Side-chain substitutions in a minibinder against 4-hydroxybenzoyl-CoA thioesterase

The target was 4-hydroxybenzoyl-CoA thioesterase from Actinomycetes, with the sequence: MTVDPRSLTRADFPEMQRVTTRWADNDMYGHLNNAVYYELFDSVLNAWLIRETGTDETTTSTLGVVAESSCRFYAELAYPHPVDVGVRVERVGTKSVTFAFGLFADGSDDIAAHGLWAQVYIDRAGRHSVPIPDDVRAVVERTLAAQP

The starting minibinder had the sequence: GRVYEMRFLRLEGDDGDDDVDFSAEFIRENYRRNMREIAEEADADEEYQVRQAFQAAFRIVDYYRRKGLLDADDAADLKREFQSILDDFIRRNH

Co-folded model of the target and the binder:
């Protein structure tokens, strides 16, 4: 069961956010620094979950923490062009969720980058893994069920 | 194209639900190992890709600081370890 990420289109991502790029996001070769991609994943994911749950994790006893992440790069992205970042749910476990991200240049349906992000939930104080919070679980489960 | 992966931890268990304690030591050991592997497995002509992976790793340390999982001393120590590993890679390929 392997989906070639390059076959994914915007329609495969139930959540899509337009992100403005910044001058400092480019590396010395005129392309988005690879580190920026992971920062986009983090920002887009958090914004989506805050919107859907109404809760910012900075005020809760439970944290979502990246445990594994990777990115495959197919086409270059660069300031000053905006980037569309799609979010998809790949797997929902008891204590973890795996998200996928698709990055698209403005005006293109060809995926420029595909990221994976495995997030584990932990108790903030004790740092041990805990079940996914109910509000987050509801969001990710209904998203997974509705996805193409 | 070559895929760059940042593998910080491995989730193990029946459905990825192993009990995990995210102590500072656990984070540091996993990242140290991962970055050492990246540097050791890279070919001499991959310096750009290795530098990009290390830049991402430096920023991920800041992510763990923002989450409150590393204090300033742990973060600084880990960044110094990353820099040392990167410097060794660069030195070997000159």

Nothing was measured experimentally; all structures and outcomes described here are computational predictions.

The first variant carried the binder substitutions V20T and L69W, and ranked far lower than the starting design. In its loop, V20 had hydrogen bonded through the backbone to target S129, which the threonine hardly reached. W69, in another loop, kept the leucine's contacts with target V65 and I122 but lay against L63 in place of R127. Binder D19 also lost its salt bridge to target K95. A loosened loop around position 20 may explain the decline, though either substitution could have caused it.

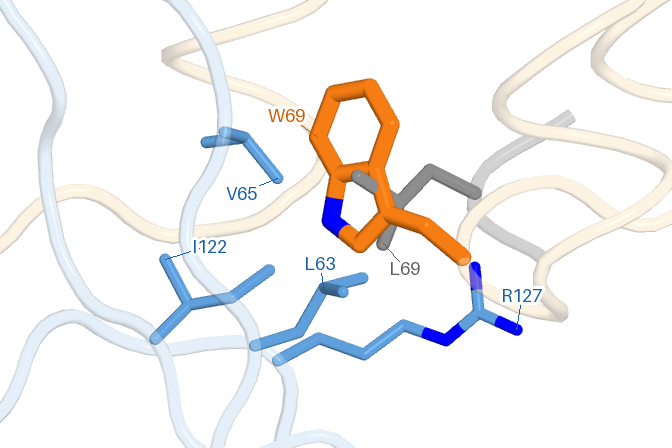
L69W near target L63, V65, I122 and R127, with the old side chain in gray, the new one in orange and target residues in blue. Only one of the repeated predictions is pictured each time, with dashes for its possible hydrogen bonds; the text follows the consensus of the predictions, so the two can differ.

L11M and A14's predecessor was still aspartate when the next pair was made: L11M with D14A improved predicted binding. Both positions lay in a binder loop. M11 retained the leucine's contact with target A67 and added a main-chain hydrogen bond to it, while A14 grazed target A67 and V120, where the aspartate had made no lasting contact. Closer backbone pairing, or removal of a charge beside a nonpolar patch, could have helped. This variant became the best design so far, and both substitutions were carried forward.

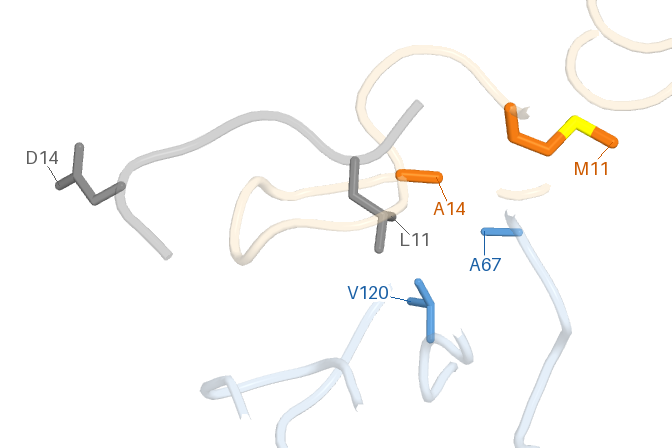
L11M and D14A beside target A67 and V120, with the old binder superimposed on the new pose.

With R59K and F89W, predicted binding was essentially unchanged from the best design so far. Lysine in the binder's second helix reproduced the arginine's contact with target A35 and its salt bridge to E39, suggesting that either positive side chain served. Position 89, in the third helix, had no stable target contact before or after. Neither substitution was kept.

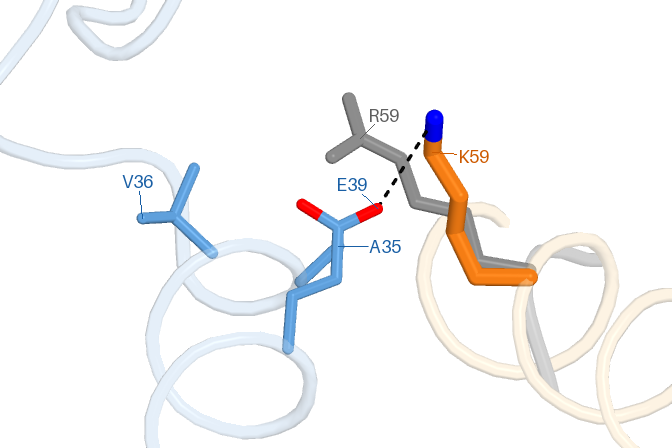
R59K with target A35, V36 and E39.

The combination of L9P and Y63W came out far behind in the prediction. L9, in the binder's first strand, had rested against target V66, A67 and E68 and paired its backbone with S69; proline retained only a glancing contact with S69. W63 gave up the tyrosine's hydrogen bond to the target V66 backbone for one to D42. Because proline lacks an amide hydrogen and suits strands poorly, broken strand pairing was the likelier cause, although it was not isolated.

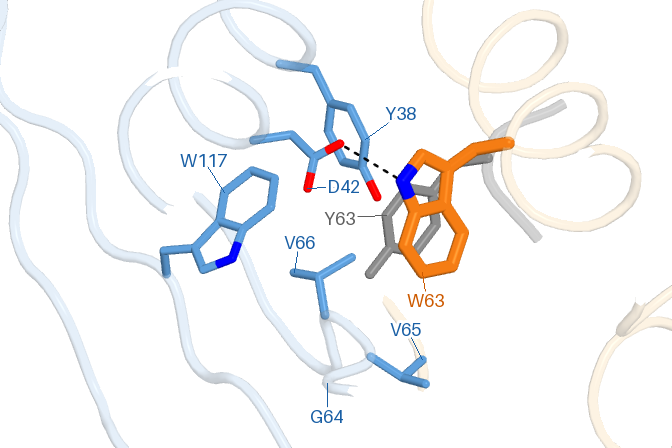
Y63W among target Y38, D42, V65 and V66.

A variant with Y4S and A56T ranked about level with the best design so far and was set aside. S4 preserved backbone pairing with target F73 but lost the ring's contact with it and the hydrogen bond to target N34. T56 added a hydrogen bond to the target A35 backbone, and binder M6 and F8 gained contacts with target F73 and F41, respectively. Gains and losses may have offset each other.

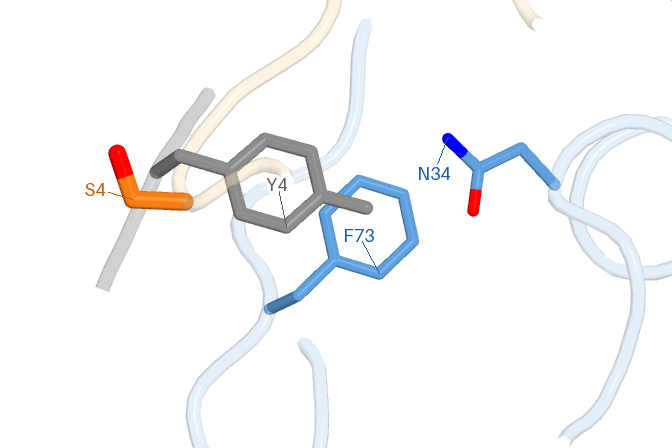
Y4S next to target N34 and F73.

A14Y together with F22Y made little difference to predicted binding, and neither was retained. Y14 settled against target A67 and V120 more fully than alanine had. Y22 lost the phenylalanine's contact with V120, while still lying against target V65 and I122 and bonding through its backbone to R127. Coverage of this nonpolar patch seemed mainly to have been redistributed.

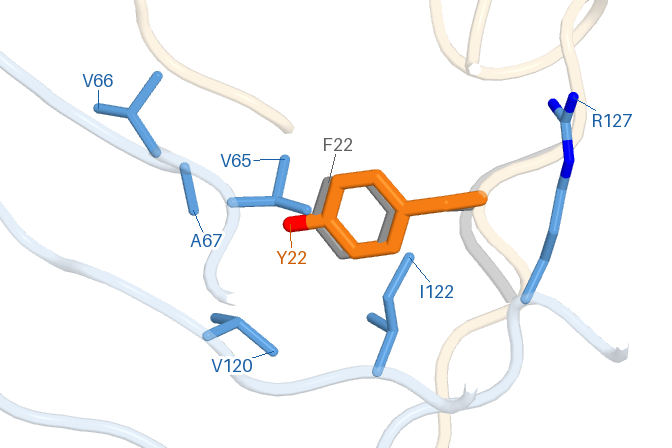
F22Y with target V65, V120, I122 and R127.

Introducing A14K and G68Y was predicted to diminish binding sharply. K14 lost the alanine's light contact with target A67 and V120, and binder F22 also parted from V120. Y68 kept the backbone hydrogen bond to target R127 without gaining anything from its ring. Lysine may have suited the nonpolar patch poorly, or the loop at position 68 may have needed glycine's conformational freedom.

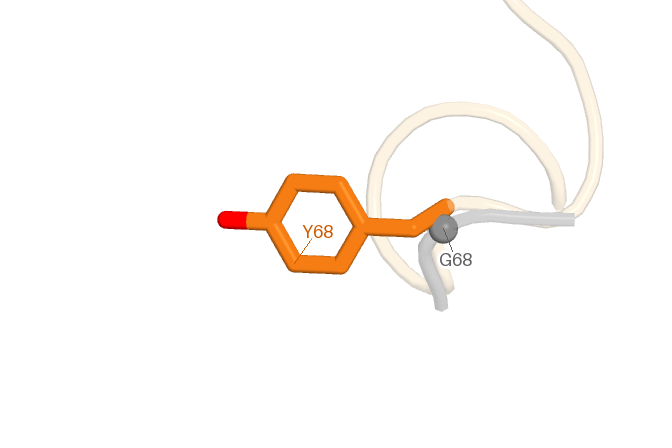
G68Y, with no target residue near enough to be drawn.

For R10F with Q52L, predicted binding was much weaker. F10 lay against target A67 and E68 but could not replace the arginine's salt bridge to E68, and L52 largely withdrew from target N34. Along the binder strand, F8 lost contact with target S70 and C71, and L9 with V66. The charge pair may have helped seat the strand, though a contribution from L52 could not be excluded.

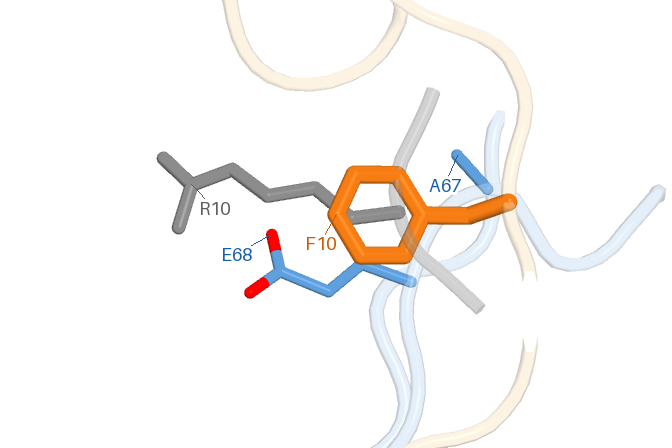
R10F beside target A67 and E68.

The pair F8Y and Y63H left the ranking much as it was and was not adopted. Y8 kept the phenylalanine's strand contacts and added a hydrogen bond to the backbone of target N34, while binder Y4 lost its own bond to that residue. H63 hydrogen bonded to target D42 but no longer reached V66. The bond to V66 thus appeared dispensable, or was compensated.

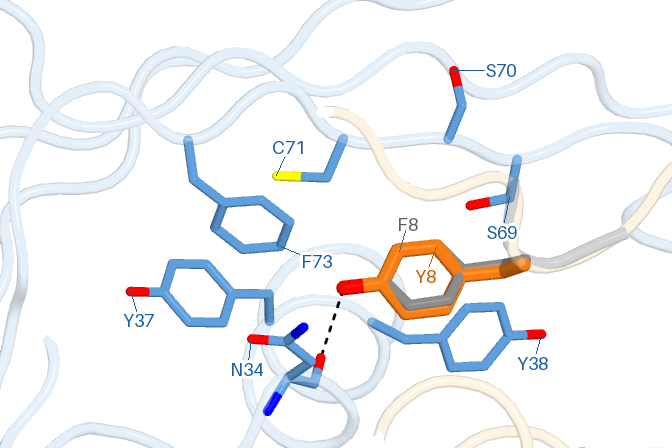
F8Y among target N34, Y38, S69, S70 and C71.

G16Y and Q52T gave no appreciable change in predicted binding. Where glycine had only brushed target S96, Y16 spread across target A67, E68, A118 and V120 and hydrogen bonded to E68. T52 maintained the contact with target N34, and binder D17 gained a salt bridge to target R91. The contacts did not explain why these additions brought no benefit, and the variant was dropped.

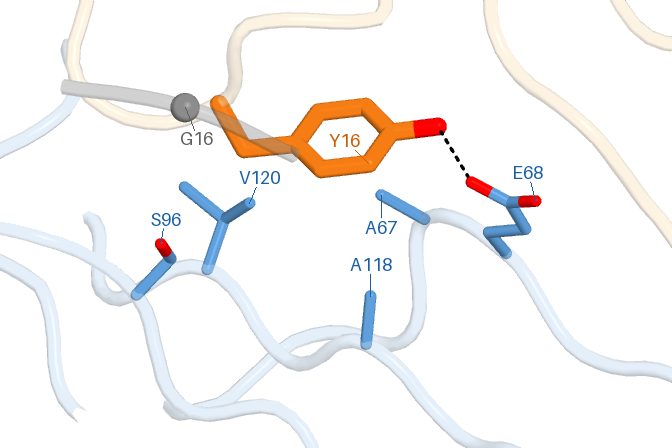
G16Y with target A67, E68, S96, A118 and V120.

Combining R32L with F89W produced a near tie with the best design so far, which stayed in place. These positions, in the binder's first and third helices, had no persistent contact with the target in either form, consistent with the neutral result.

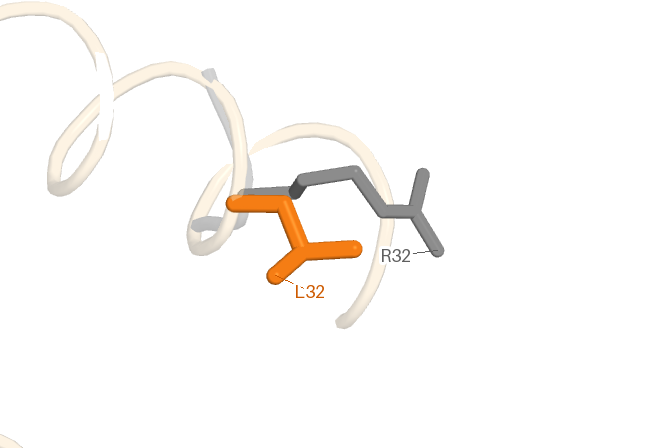
R32L, with no target residue within drawing range.

After Q55Y and Y63V in the second helix, predicted binding remained about the same. Y55 lost the glutamine's hydrogen bond to target N33, and the short V63 lost target V66 and scarcely met D42. Although the variant was not kept, it suggested that these helix contacts contributed little.

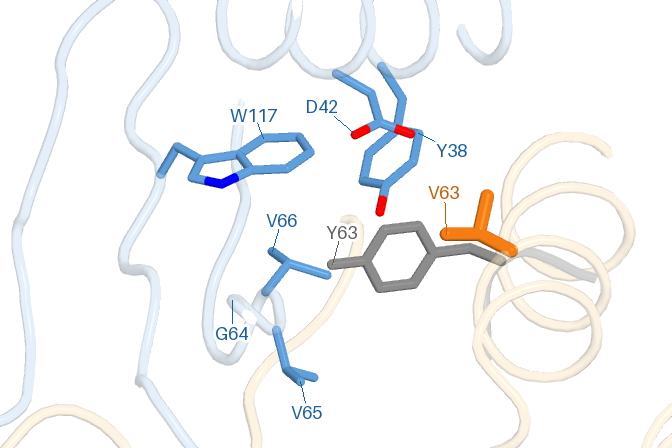
Y63V near target Y38, D42 and V66.

The variant bearing Y63Q and S84A came out neither ahead nor behind, and was also left aside. Glutamine exchanged the tyrosine's interactions with target V66 for hydrogen bonds to target Y38 and D42, while position 84 stayed out of steady contact. Binder position 63 evidently accommodated quite different side chains.

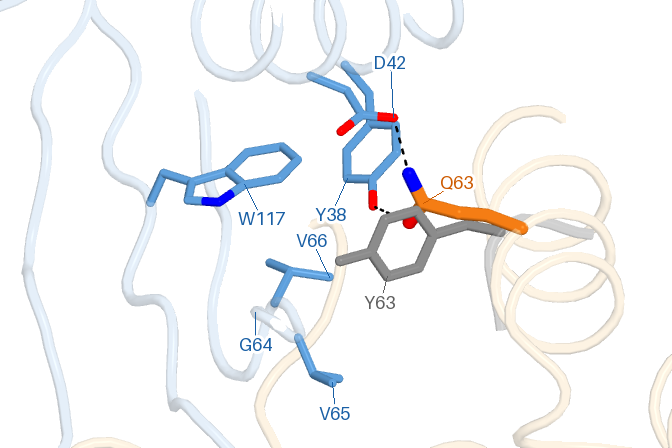
Y63Q near target Y38, D42 and V66.

V3D and F8W had no clear effect on predicted binding and were not taken forward. D3 stayed against target Y74 and formed a salt bridge with target R6. W8 kept the backbone pairing with target S69, extended to Y37 and F41, and hydrogen bonded to target N34. Binder Y4 and M6, however, lost interactions with that asparagine, so the larger ring may have gained at its neighbours' expense.

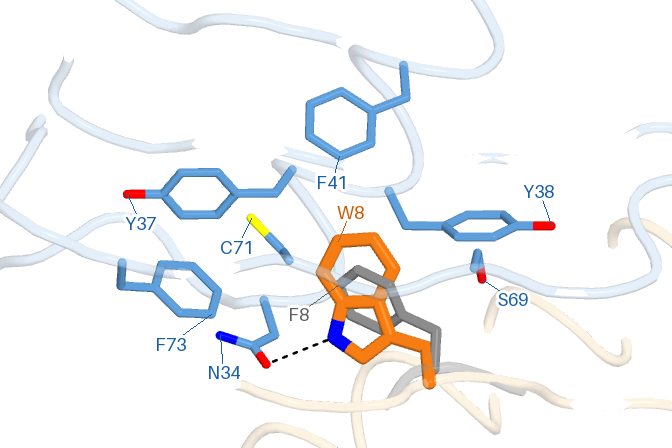
F8W among target N34, Y37, Y38, F41, S69 and C71.

With R10K and V20P, predicted binding was reduced. K10 conserved the salt bridge to target E68, whereas P20 lost the valine's backbone hydrogen bonds to target S129. Nearby, binder F22 lost its main-chain pairing with target R127, and binder D17 its bond to the target T94 backbone. The pattern pointed to proline disturbing the loop, although the lysine was not tested alone.

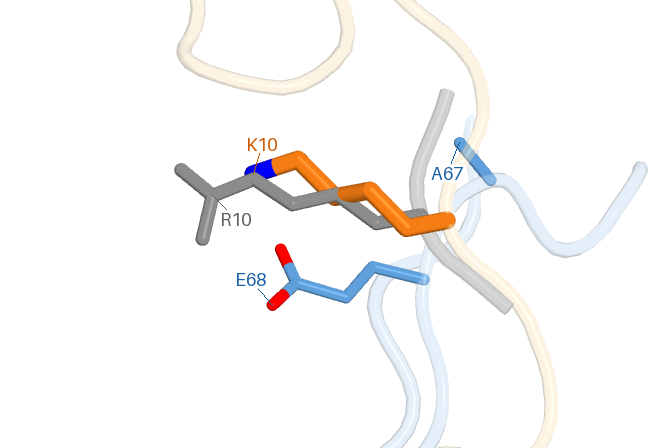
R10K beside target A67 and E68.

A variant containing V3F and A14S ranked roughly equal to the best design so far and did not replace it. F3 leaned on target Y74 as valine had, and S14 contacted target A67 and hydrogen bonded to E68. The added bulk and polar contact apparently offered no net advantage.

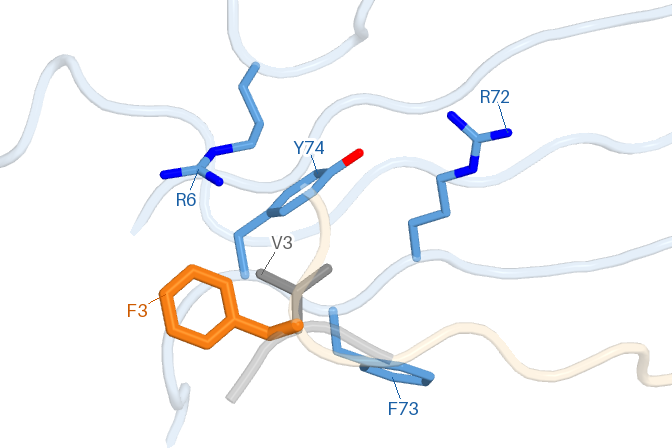
V3F with target R6, R72, F73 and Y74.

The binder substitutions V3D and N34H were predicted to boost binding, and both were kept. D3 retained the contact with target Y74 and formed a salt bridge with target R72, while binder M6 gained contact with target F73. H34, in the first helix, had no stable target contact, like the asparagine before it. The new charge pair was a plausible cause, but V3D had brought no gain alongside F8W, when it paired with target R6, so an indirect role for H34 remained possible.

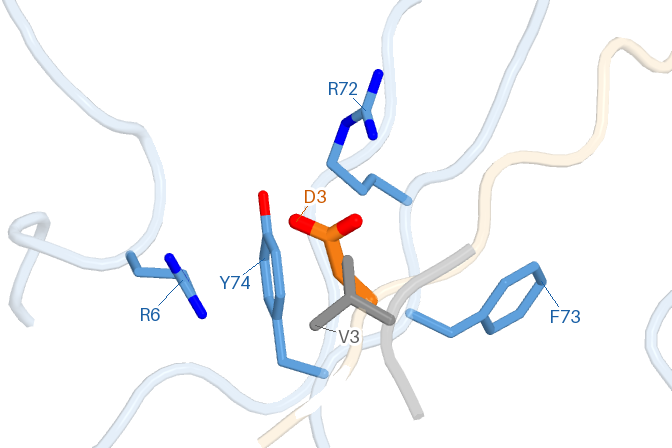
V3D with target R6, R72, F73 and Y74.

The best design overall carried V3D, L11M, D14A and N34H. It ranked far higher than the starting design, and its interface was predicted with confidence. Its sequence was: GRDYEMRFLRMEGADGDDDVDFSAEFIRENYRRHMREIAEEADADEEYQVRQAFQAAFRIVDYYRRKGLLDADDAADLKREFQSILDDFIRRNH

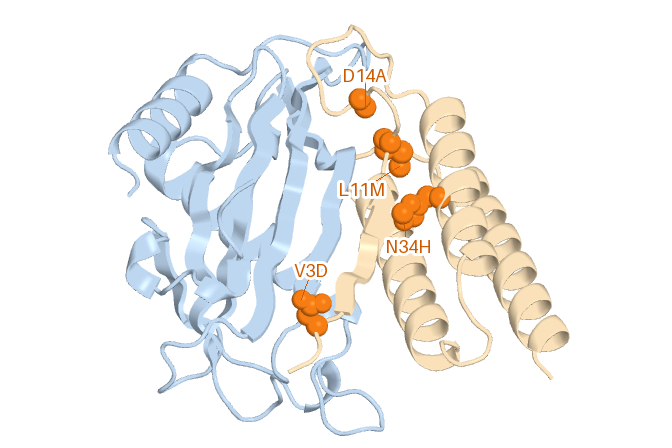
The final complex, with the target in pale blue, the binder in pale orange and side chains that differ from the start as orange spheres.

Taken together, the predictions favored a binder that paired its backbone with the target strand from A67 to F73, through binder positions 4, 6, 8, 9 and 11. This segment was well served by an aromatic residue at 8, leucine at 9 and methionine at 11, with complementary charges alongside: acidic residues at 3 and 5 facing target R72, and a basic residue at 10 facing target E68. In the following loop, the favored arrangement had binder D17 and D19 engaging target T94 and K95, valine at 20 pairing with target S129, and an aromatic residue at 22 covering target V65 and I122. Uncharged residues suited binder position 14. The second helix was more permissive, accepting either arginine or lysine at 59 opposite target E39, and varied side chains at 55 and 63.

Because substitutions were made in pairs, individual liabilities remained inferences. The predictions argued against proline at binder positions 9 or 20, threonine at 20, loss of the positive charge at 10, lysine at 14, and bulky aromatic residues at 68 or 69. They favored preserving backbone hydrogen bonds and matching the target's charges over enlarging side chains merely to add contact.